# Side-chain replacements in a minibinder against nitrite reductase

The starting design is a 63-residue minibinder with three helices, modelled against the NO-forming nitrite reductase of Bacteroidota. The target sequence may be a single domain of the enzyme.

Target: MKQPLITSFCFLAMFSCQPKAEKESIANGKEVYITNCISCHQPDGQGIEGIYPSLLKSDDITRSQTERTVTLIQFGSGFEGGMKPIMLTDKEITDVINYIQNTWQNKAPFLTKTELKQF

Starting design: SRYWRYRRLFYRLLRRAGRPPEHTKEAIARFLAEGPPISEEERAALEALLEEVPEHEEEDRRW

Predicted starting complex, target first:
Amino acid sequence: MKQPLITSFCFLAMFSCQPKAEKESIANGKEVYITNCISCHQPDGQGIEGIYPSLLKSDDITRSQTERTVTLIQFGSGFEGGMKPIMLTDKEITDVINYIQNTWQNKAPFLTKTELKQF
Amino acid sequence: SRYWRYRRLFYRLLRRAGRPPEHTKEAIARFLAEGPPISEEERAALEALLEEVPEHEEEDRRW
Repeated sequence: MKQPLITSFCFLAMFSCQPKAEKESIANGKEVYITNCISCHQPDGQGIEGIYPSLLKSDDITRSQTERTVTLIQFGSGFEGGMKPIMLTDKEITDVINYIQNTWQNKAPFLTKTELKQF
Repeated sequence: SRYWRYRRLFYRLLRRAGRPPEHTKEAIARFLAEGPPISEEERAALEALLEEVPEHEEEDRRW
């Protein structure tokens, strides 16, 4: 039964081309997170109870939740004393979203810069 | 949902008008009534947004 491994290898090789770009996005996004987000939301994304909300989601993250996160980054919450907008390039926003939404327990389809521009 | 797409549109319209970000029902209604001219499509989106703001307000206040 040696050919199932060869088939799996070819299948994994095809997916390896896509996962490289996604891994790079997550790695770049981690740097953006450390620079811009970590002081409030903490290294584990849990924030601080009663002060800074958790970024962790129990269920798969929806497109609508991704749009909300982009909105908070670009425009802030709109509340006095709430989250302020963060001046990031579209690439930096894309990458930090991919880090946040696919780190810890979070899982979401990867965001592309093209999709971000369509928001 | 369309809520966040319409909310992002409202924020872009506010920024274009030189105003700070807002998202309360009152702010949206005021913009529709007294704001600068906008397209028919933009107006429809803000009217839809206005109907959905109460459903999102509790969670948004935590941010």

The binder's first helix lies against a target helix. Binder Trp4 rests on target Glu67, Arg68 and Thr71, binder Arg8 reaches target Gln74, and binder Tyr11 and Arg15 meet target Phe75. Binder His23, Asp60 and Arg61 gather around Phe79 in a target loop. The binder's last residue, Trp63, sits in a pocket formed by target His41, Pro53, Leu55, Arg68, Leu72 and Met83.

All structures are computed, and each replacement's effect is inferred from a prediction of the interface, not measured.

## Arginine 8 to aspartate, glutamate 59 to aspartate

With these two aspartates, the design underperforms the start in silico by a wide margin. Binder Arg8 originally lies against target Thr71 and Phe119 and hydrogen-bonds to Gln74, while binder Glu59 only grazes target Arg68. The new design has no reliable placement. A short acid probably cannot match arginine's reach, though the two effects are not separated.

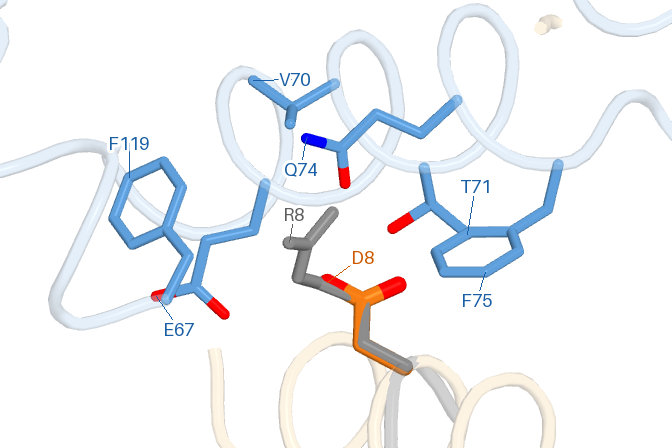
Arginine 8 to aspartate, overlaid on the earlier pose near target Thr71, Gln74 and Phe119, with the old side chain gray, the new one orange and target residues blue. Throughout, dashed lines are the polar contacts of just the one model drawn; a bond that most other predictions lack is treated as absent in the text.

## Arginine 8 to glutamine, tryptophan 63 to methionine

The predicted effect of this pair is strongly negative, and the binder's position becomes uncertain. Glutamine can still hydrogen-bond but is shorter than Arg8 and uncharged. Methionine is hydrophobic but lacks the broad ring that spans the target pocket. Either loss could matter.

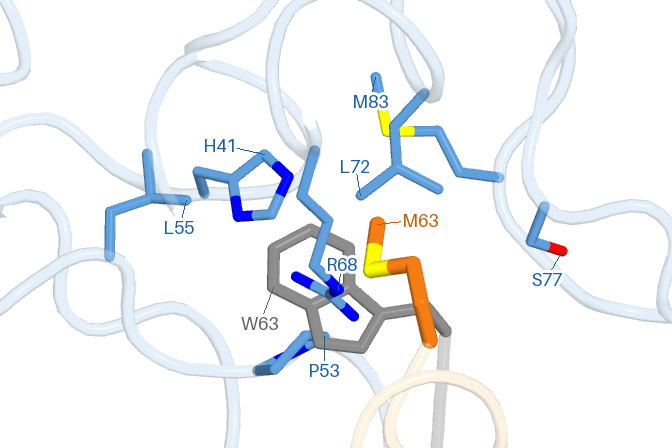
Tryptophan 63 to methionine among target His41, Pro53, Leu72 and Met83.

## Arginine 8 to leucine, arginine 61 to glutamate

Replacing both arginines makes the design far less likely to bind than the start, by the model, and leaves no dependable pose. Leucine cannot form Arg8's hydrogen bond to target Gln74. In the binder's third helix, glutamate reverses the charge of a residue that leans on target Phe79.

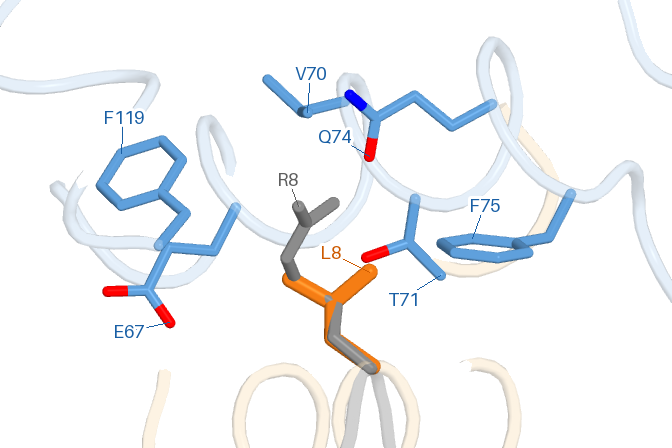
Arginine 8 to leucine, overlaid on the earlier pose beside target Thr71, Gln74 and Phe119.

## Tryptophan 63 to glutamine

Glutamine at the binder's end underperforms the start in silico. Trp63 both fills the pocket and makes backbone hydrogen bonds with target Ser77 and Met83, whereas Gln63 cannot be placed with confidence. This lone replacement suggests that a smaller, polar side chain suits the largely hydrophobic pocket poorly.

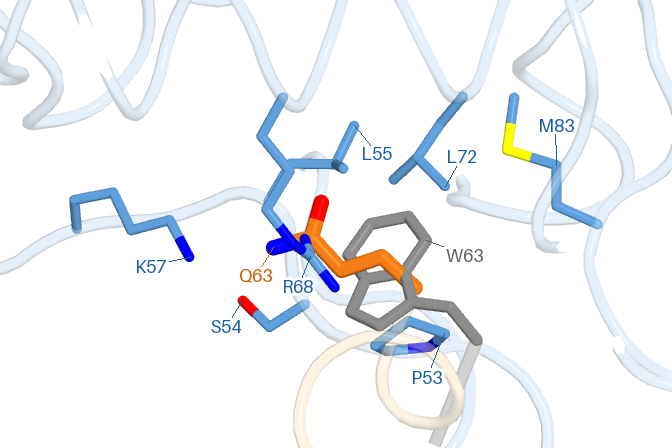
Tryptophan 63 to glutamine near target Pro53, Leu55, Leu72 and Met83.

## Tryptophan 4 to arginine, tryptophan 63 to histidine

Exchanging both tryptophans has a large negative predicted effect, with no settled pose. Arginine brings positive charge to where binder Trp4 meets target Arg68, which may cause repulsion. Histidine keeps an aromatic ring at position 63, but a smaller and more polar one.

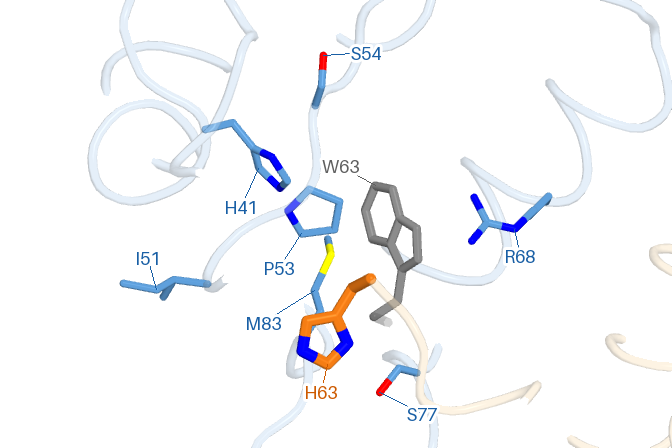
Tryptophan 63 to histidine, overlaid on the earlier pose near target His41, Pro53 and Met83.

## Arginine 12 to serine, aspartate 60 to tyrosine

By the model, this design is less likely to bind than the start. Binder Arg12 only brushes target Phe75 and Phe119, while binder Asp60 forms a salt bridge with target Arg68 and touches Phe79. Losing that charge pair is a plausible cause, but the new pose is too uncertain to confirm it.

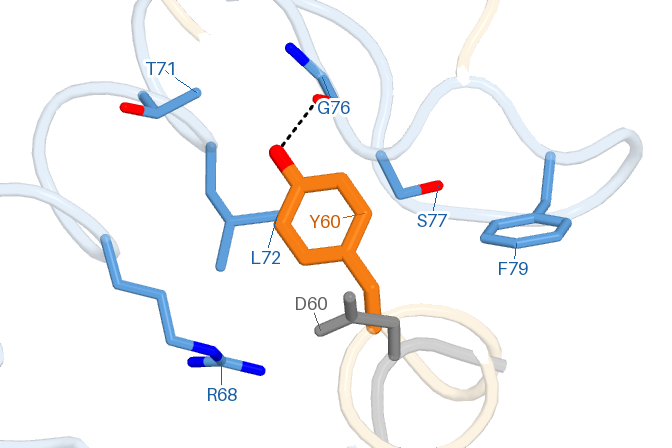
Aspartate 60 to tyrosine beside target Arg68 and Phe79.

## Tryptophan 63 to isoleucine

The predicted effect of isoleucine alone is negative, and the binder has no clear placement. Hydrophobicity by itself seems insufficient for the pocket. A compact, branched side chain probably cannot cover the span from target His41 to Leu72 as the flat indole ring does.

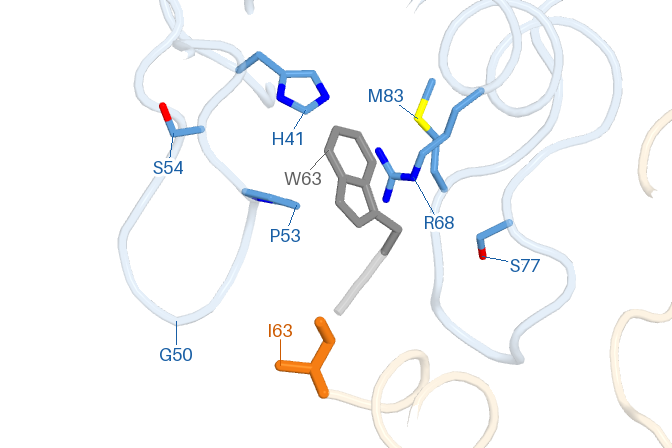
Tryptophan 63 to isoleucine, overlaid on the earlier pose near target His41, Pro53 and Met83.

## Tryptophan 63 to arginine

Arginine here underperforms tryptophan in silico, again without a trustworthy pose. It offers length and a flat tip, but brings charge toward target Leu55, Leu72 and Arg68. Together with glutamine and isoleucine, it points to a preference for a large aromatic ring.

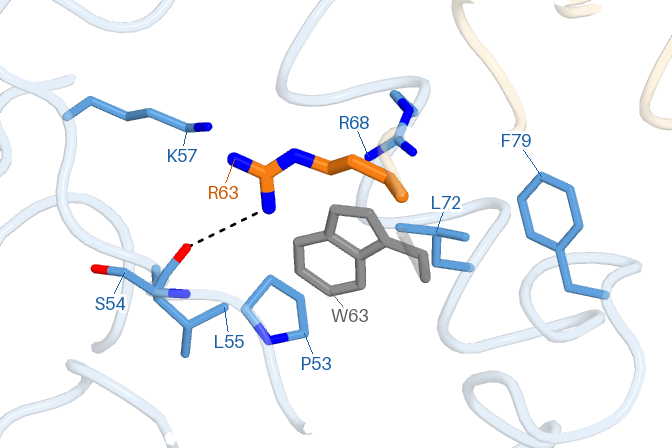
Tryptophan 63 to arginine near target Leu55, Arg68 and Leu72.

## Arginine 8 to tyrosine, histidine 23 to tyrosine

The two tyrosines leave the design less likely to bind than the start, by the model. In its binder loop, His23 hydrogen-bonds to the backbone of target Ser77 and lies against Gly78 and Phe79. With Arg8 also replaced and the new pose unresolved, neither tyrosine can be singled out.

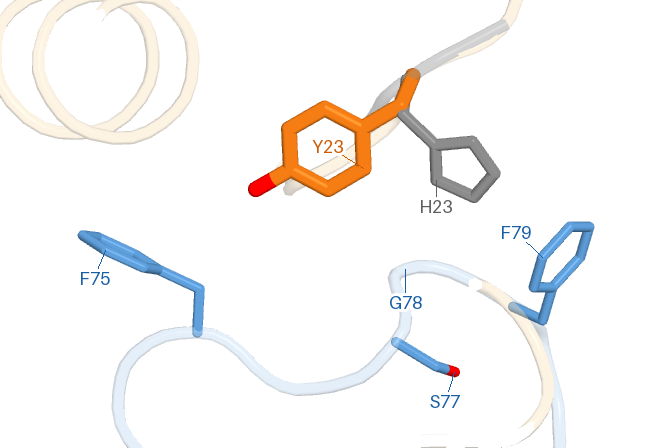
Histidine 23 to tyrosine, overlaid on the earlier pose beside target Ser77, Gly78 and Phe79.

## Histidine 23 to lysine, arginine 30 to alanine

This combination has a negative predicted effect and yields no reliable pose. Flexible lysine lacks the ring that His23 sets against target Gly78 and Phe79, which may explain the decline. Arg30, in the binder's second helix, has no stable target contact, though an indirect role remains possible.

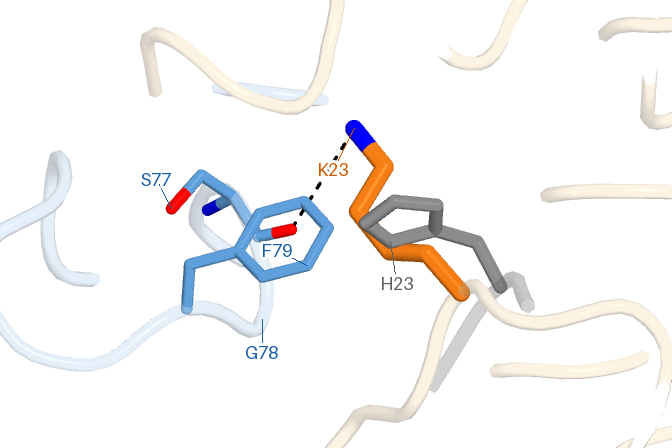
Histidine 23 to lysine beside target Ser77, Gly78 and Phe79.

## Tryptophan 4 to lysine, tryptophan 63 to glutamine

In silico, lysine and glutamine together greatly underperform the start, and the binder's placement is uncertain. The drop is larger than with Gln63 alone. That comparison suggests binder Trp4 makes its own contribution by covering target Glu67, Arg68 and Thr71.

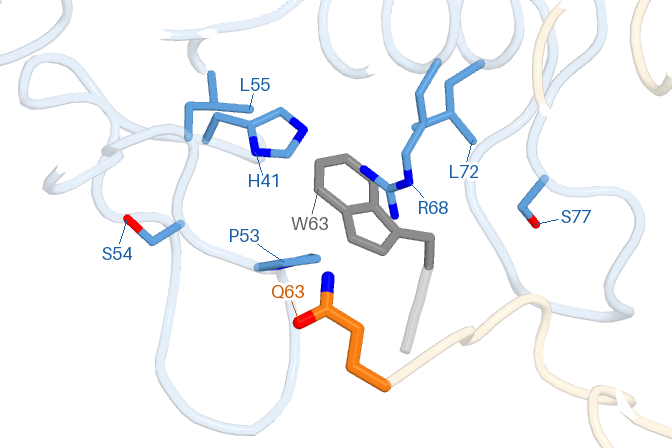
Tryptophan 63 to glutamine, overlaid on the earlier pose near target His41, Pro53 and Leu72.

## Glutamate 22 to valine, histidine 23 to phenylalanine

With valine and phenylalanine in the loop, the design outperforms the start in silico. Binder Phe23 keeps the packing against target Gly78 and Phe79, and a backbone-to-backbone hydrogen bond with Gly78 replaces histidine's bond to Ser77. Binder Val22 grazes target Gly78, where Glu22 has no lasting contact. Elsewhere, binder Pro21 settles on target Phe75, and binder Ser1 gains a backbone hydrogen bond to target Glu67.

A more hydrophobic loop may fit this surface more closely, though the credit belongs to the pair. Both replacements carry forward into the best design so far.

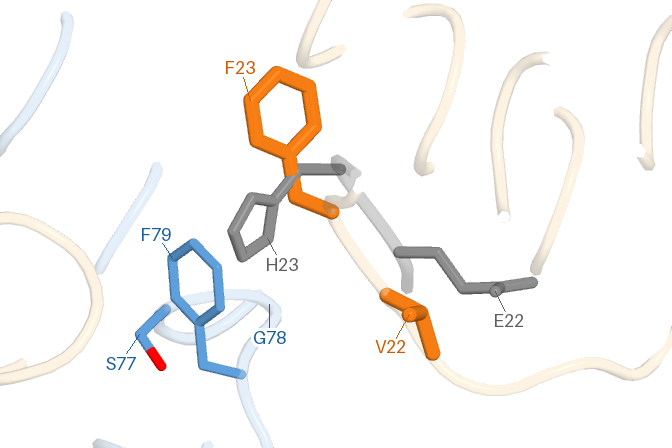
Histidine 23 to phenylalanine and glutamate 22 to valine beside target Ser77, Gly78 and Phe79.

## Phenylalanine 10 to tyrosine, glycine 35 to alanine

The predicted effect is positive relative to the best design so far, and both replacements are kept. Neither position 10, in the first helix, nor position 35, in a loop, holds a target contact before or after. Binder Arg8 gains packing against target Glu67, and binder Arg15 gains a hydrogen bond to the backbone of target Gln74. Any benefit appears indirect, perhaps through a stiffer loop or a shifted helix.

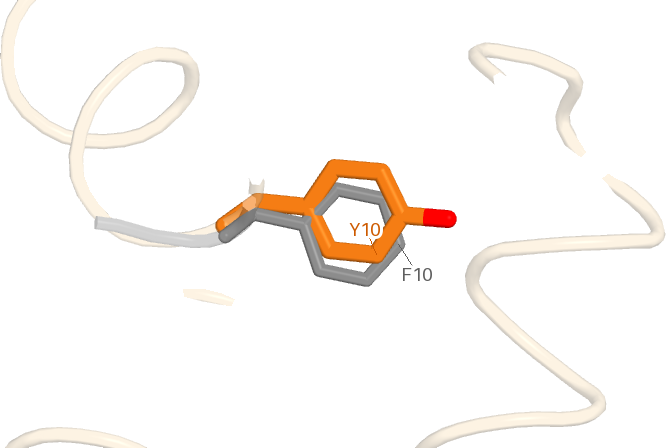
Phenylalanine 10 to tyrosine, with no target residue close enough to draw.

## Arginine 15 to tryptophan, tryptophan 63 to glutamine

By the model, this design is much less likely to bind than the best so far. Binder Trp15 still rests on target Phe75 but lacks arginine's hydrogen bond to the Gln74 backbone. Binder Gln63 gives up the pocket and its backbone hydrogen bonds, merely skimming target Arg68, while binder Arg61 picks up target Pro53. The vacated pocket is a likely cause, given glutamine's earlier effect alone.

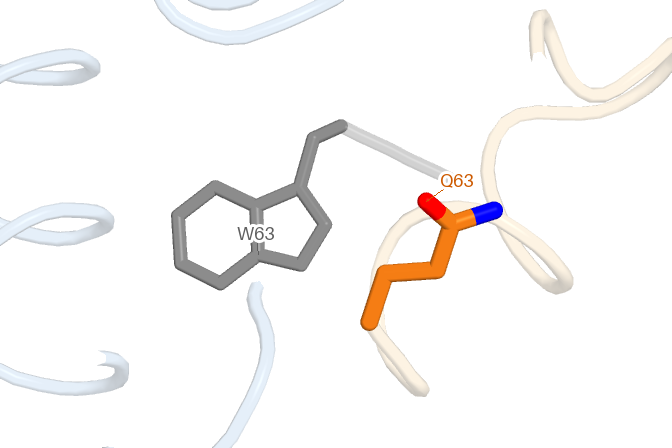
Tryptophan 63 to glutamine, with the old binder overlaid on the new pose and no target residue close enough to draw.

## Arginine 15 to glutamine, alanine 48 to glutamate

The predicted effect of these replacements is about neutral, and neither is kept. Binder Gln15 loses arginine's contacts with target Gln74 and Phe75, while position 48 in the third helix stays out of the interface. Binder Arg8 rearranges, losing its bond to target Gln74 but gaining one to the Glu67 backbone and packing against Phe75. Binder Tyr11 loses a hydrogen bond to target Ser77. Arg15's contacts therefore look dispensable.

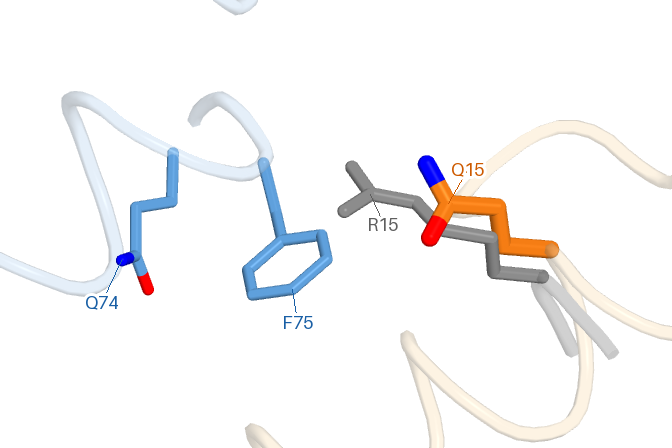
Arginine 15 to glutamine beside target Gln74 and Phe75.

## Arginine 2 to serine

Serine at position 2 outperforms the best design so far in silico and carries forward. Neither residue makes steady contact with the target, so local contacts do not explain the gain. Serine may suit the beginning of a helix better than a positive charge does.

The interface shifts elsewhere. Binder Trp4 trades target Glu67 for Leu72, binder Arg12 hydrogen-bonds to the backbone of target Phe119, and binder Glu59 forms a salt bridge with target Arg68. Binder Ser1 and Arg15 lose their hydrogen bonds to the target.

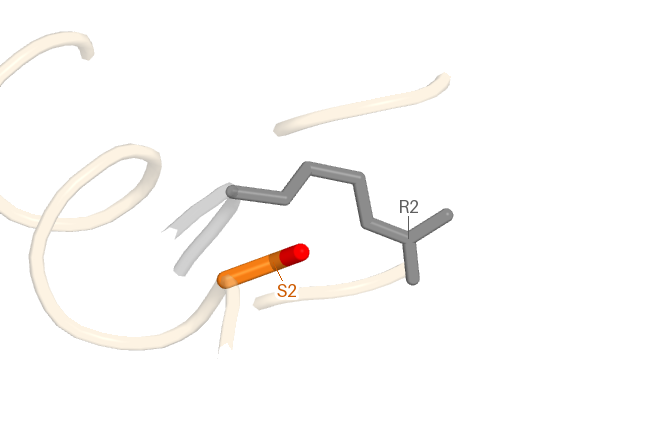
Arginine 2 to serine, with no target residue near enough to show.

## Aspartate 60 to tryptophan, arginine 62 to phenylalanine

These two aromatics in the third helix have a strongly negative predicted effect. Binder Phe62 packs against target Pro53, which Arg62 only brushes, but binder Trp60 loses aspartate's contact with target Phe79. Binder Glu59 also loses its salt bridge, and binder Trp63 parts from target His41. Added bulk may disturb how the binder's end is seated, though either replacement could be responsible.

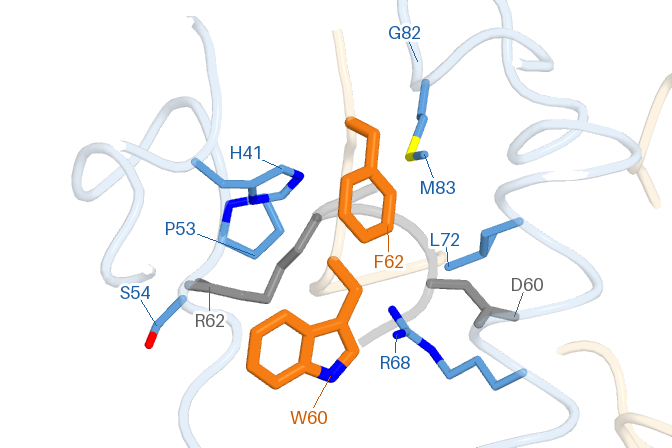
Arginine 62 to phenylalanine and aspartate 60 to tryptophan near target His41, Pro53 and Arg68, with the old binder overlaid on the new pose.

## Arginine 12 to valine, arginine 15 to glycine

With valine and glycine in the first helix, the design is about as likely to bind as the best so far, by the model, and is not kept. Binder Val12 loses the hydrogen bond to target Phe119 and only grazes Phe75. Binder Gly15 makes no lasting contact, and binder Arg8 loses its packing on target Glu67 and its bond to Thr71. Both replaced arginines appear peripheral.

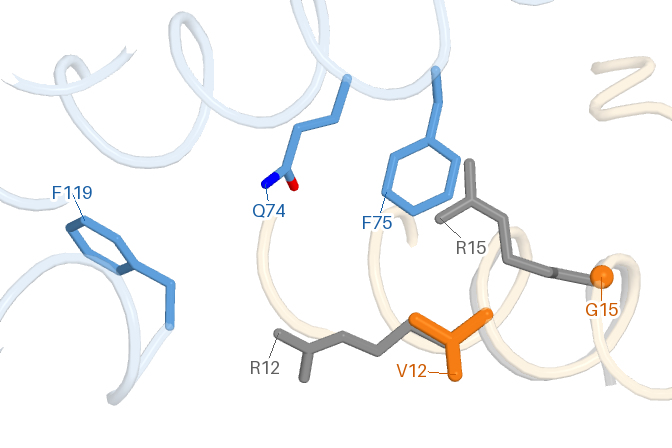
Arginine 12 to valine and arginine 15 to glycine near target Gln74, Phe75 and Phe119.

## The resulting design

The best design overall combines arginine 2 to serine, phenylalanine 10 to tyrosine, glutamate 22 to valine, histidine 23 to phenylalanine and glycine 35 to alanine. It far outperforms the start in silico, and its interface is predicted with confidence.

Final design: SSYWRYRRLYYRLLRRAGRPPVFTKEAIARFLAEAPPISEEERAALEALLEEVPEHEEEDRRW

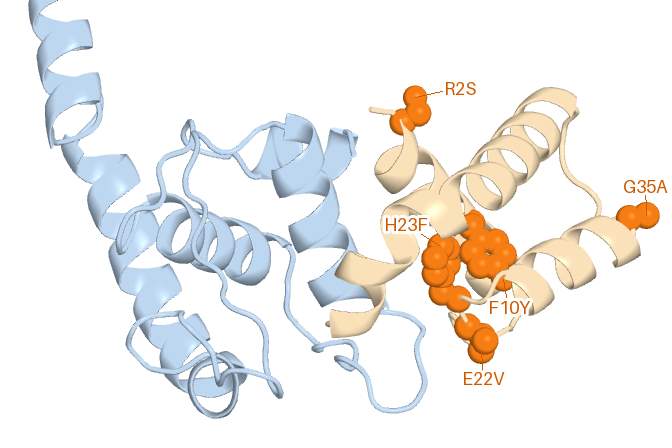
The final complex, with the target pale blue, the binder pale orange and side chains that differ from the start as orange spheres.

## What this target wants from a binder

The predictions most clearly favor tryptophan at binder position 63, with its ring in the pocket and backbone hydrogen bonds to target Ser77 and Met83. Glutamine, isoleucine and arginine each underperform there.

Along the target helix, they favor binder Trp4 for broad packing and Arg8 for reach and hydrogen bonding, although Arg8 is only ever replaced alongside another residue. Binder Tyr11 covers target Thr71 and Phe75 but is untested. At target Gly78 and Phe79, the favored binder loop pairs hydrophobic Val22 with aromatic Phe23. An acidic partner for target Arg68 also appears useful, supplied first by binder Asp60 and finally by Glu59.

Binder positions 12 and 15 tolerate smaller, uncharged side chains, while Ser2 and the Tyr10 and Ala35 pair help without steady target contact. The predictions argue against shrinking Trp63, putting a positive charge at position 4, giving up Arg8, or crowding positions 60 and 62 with aromatic rings.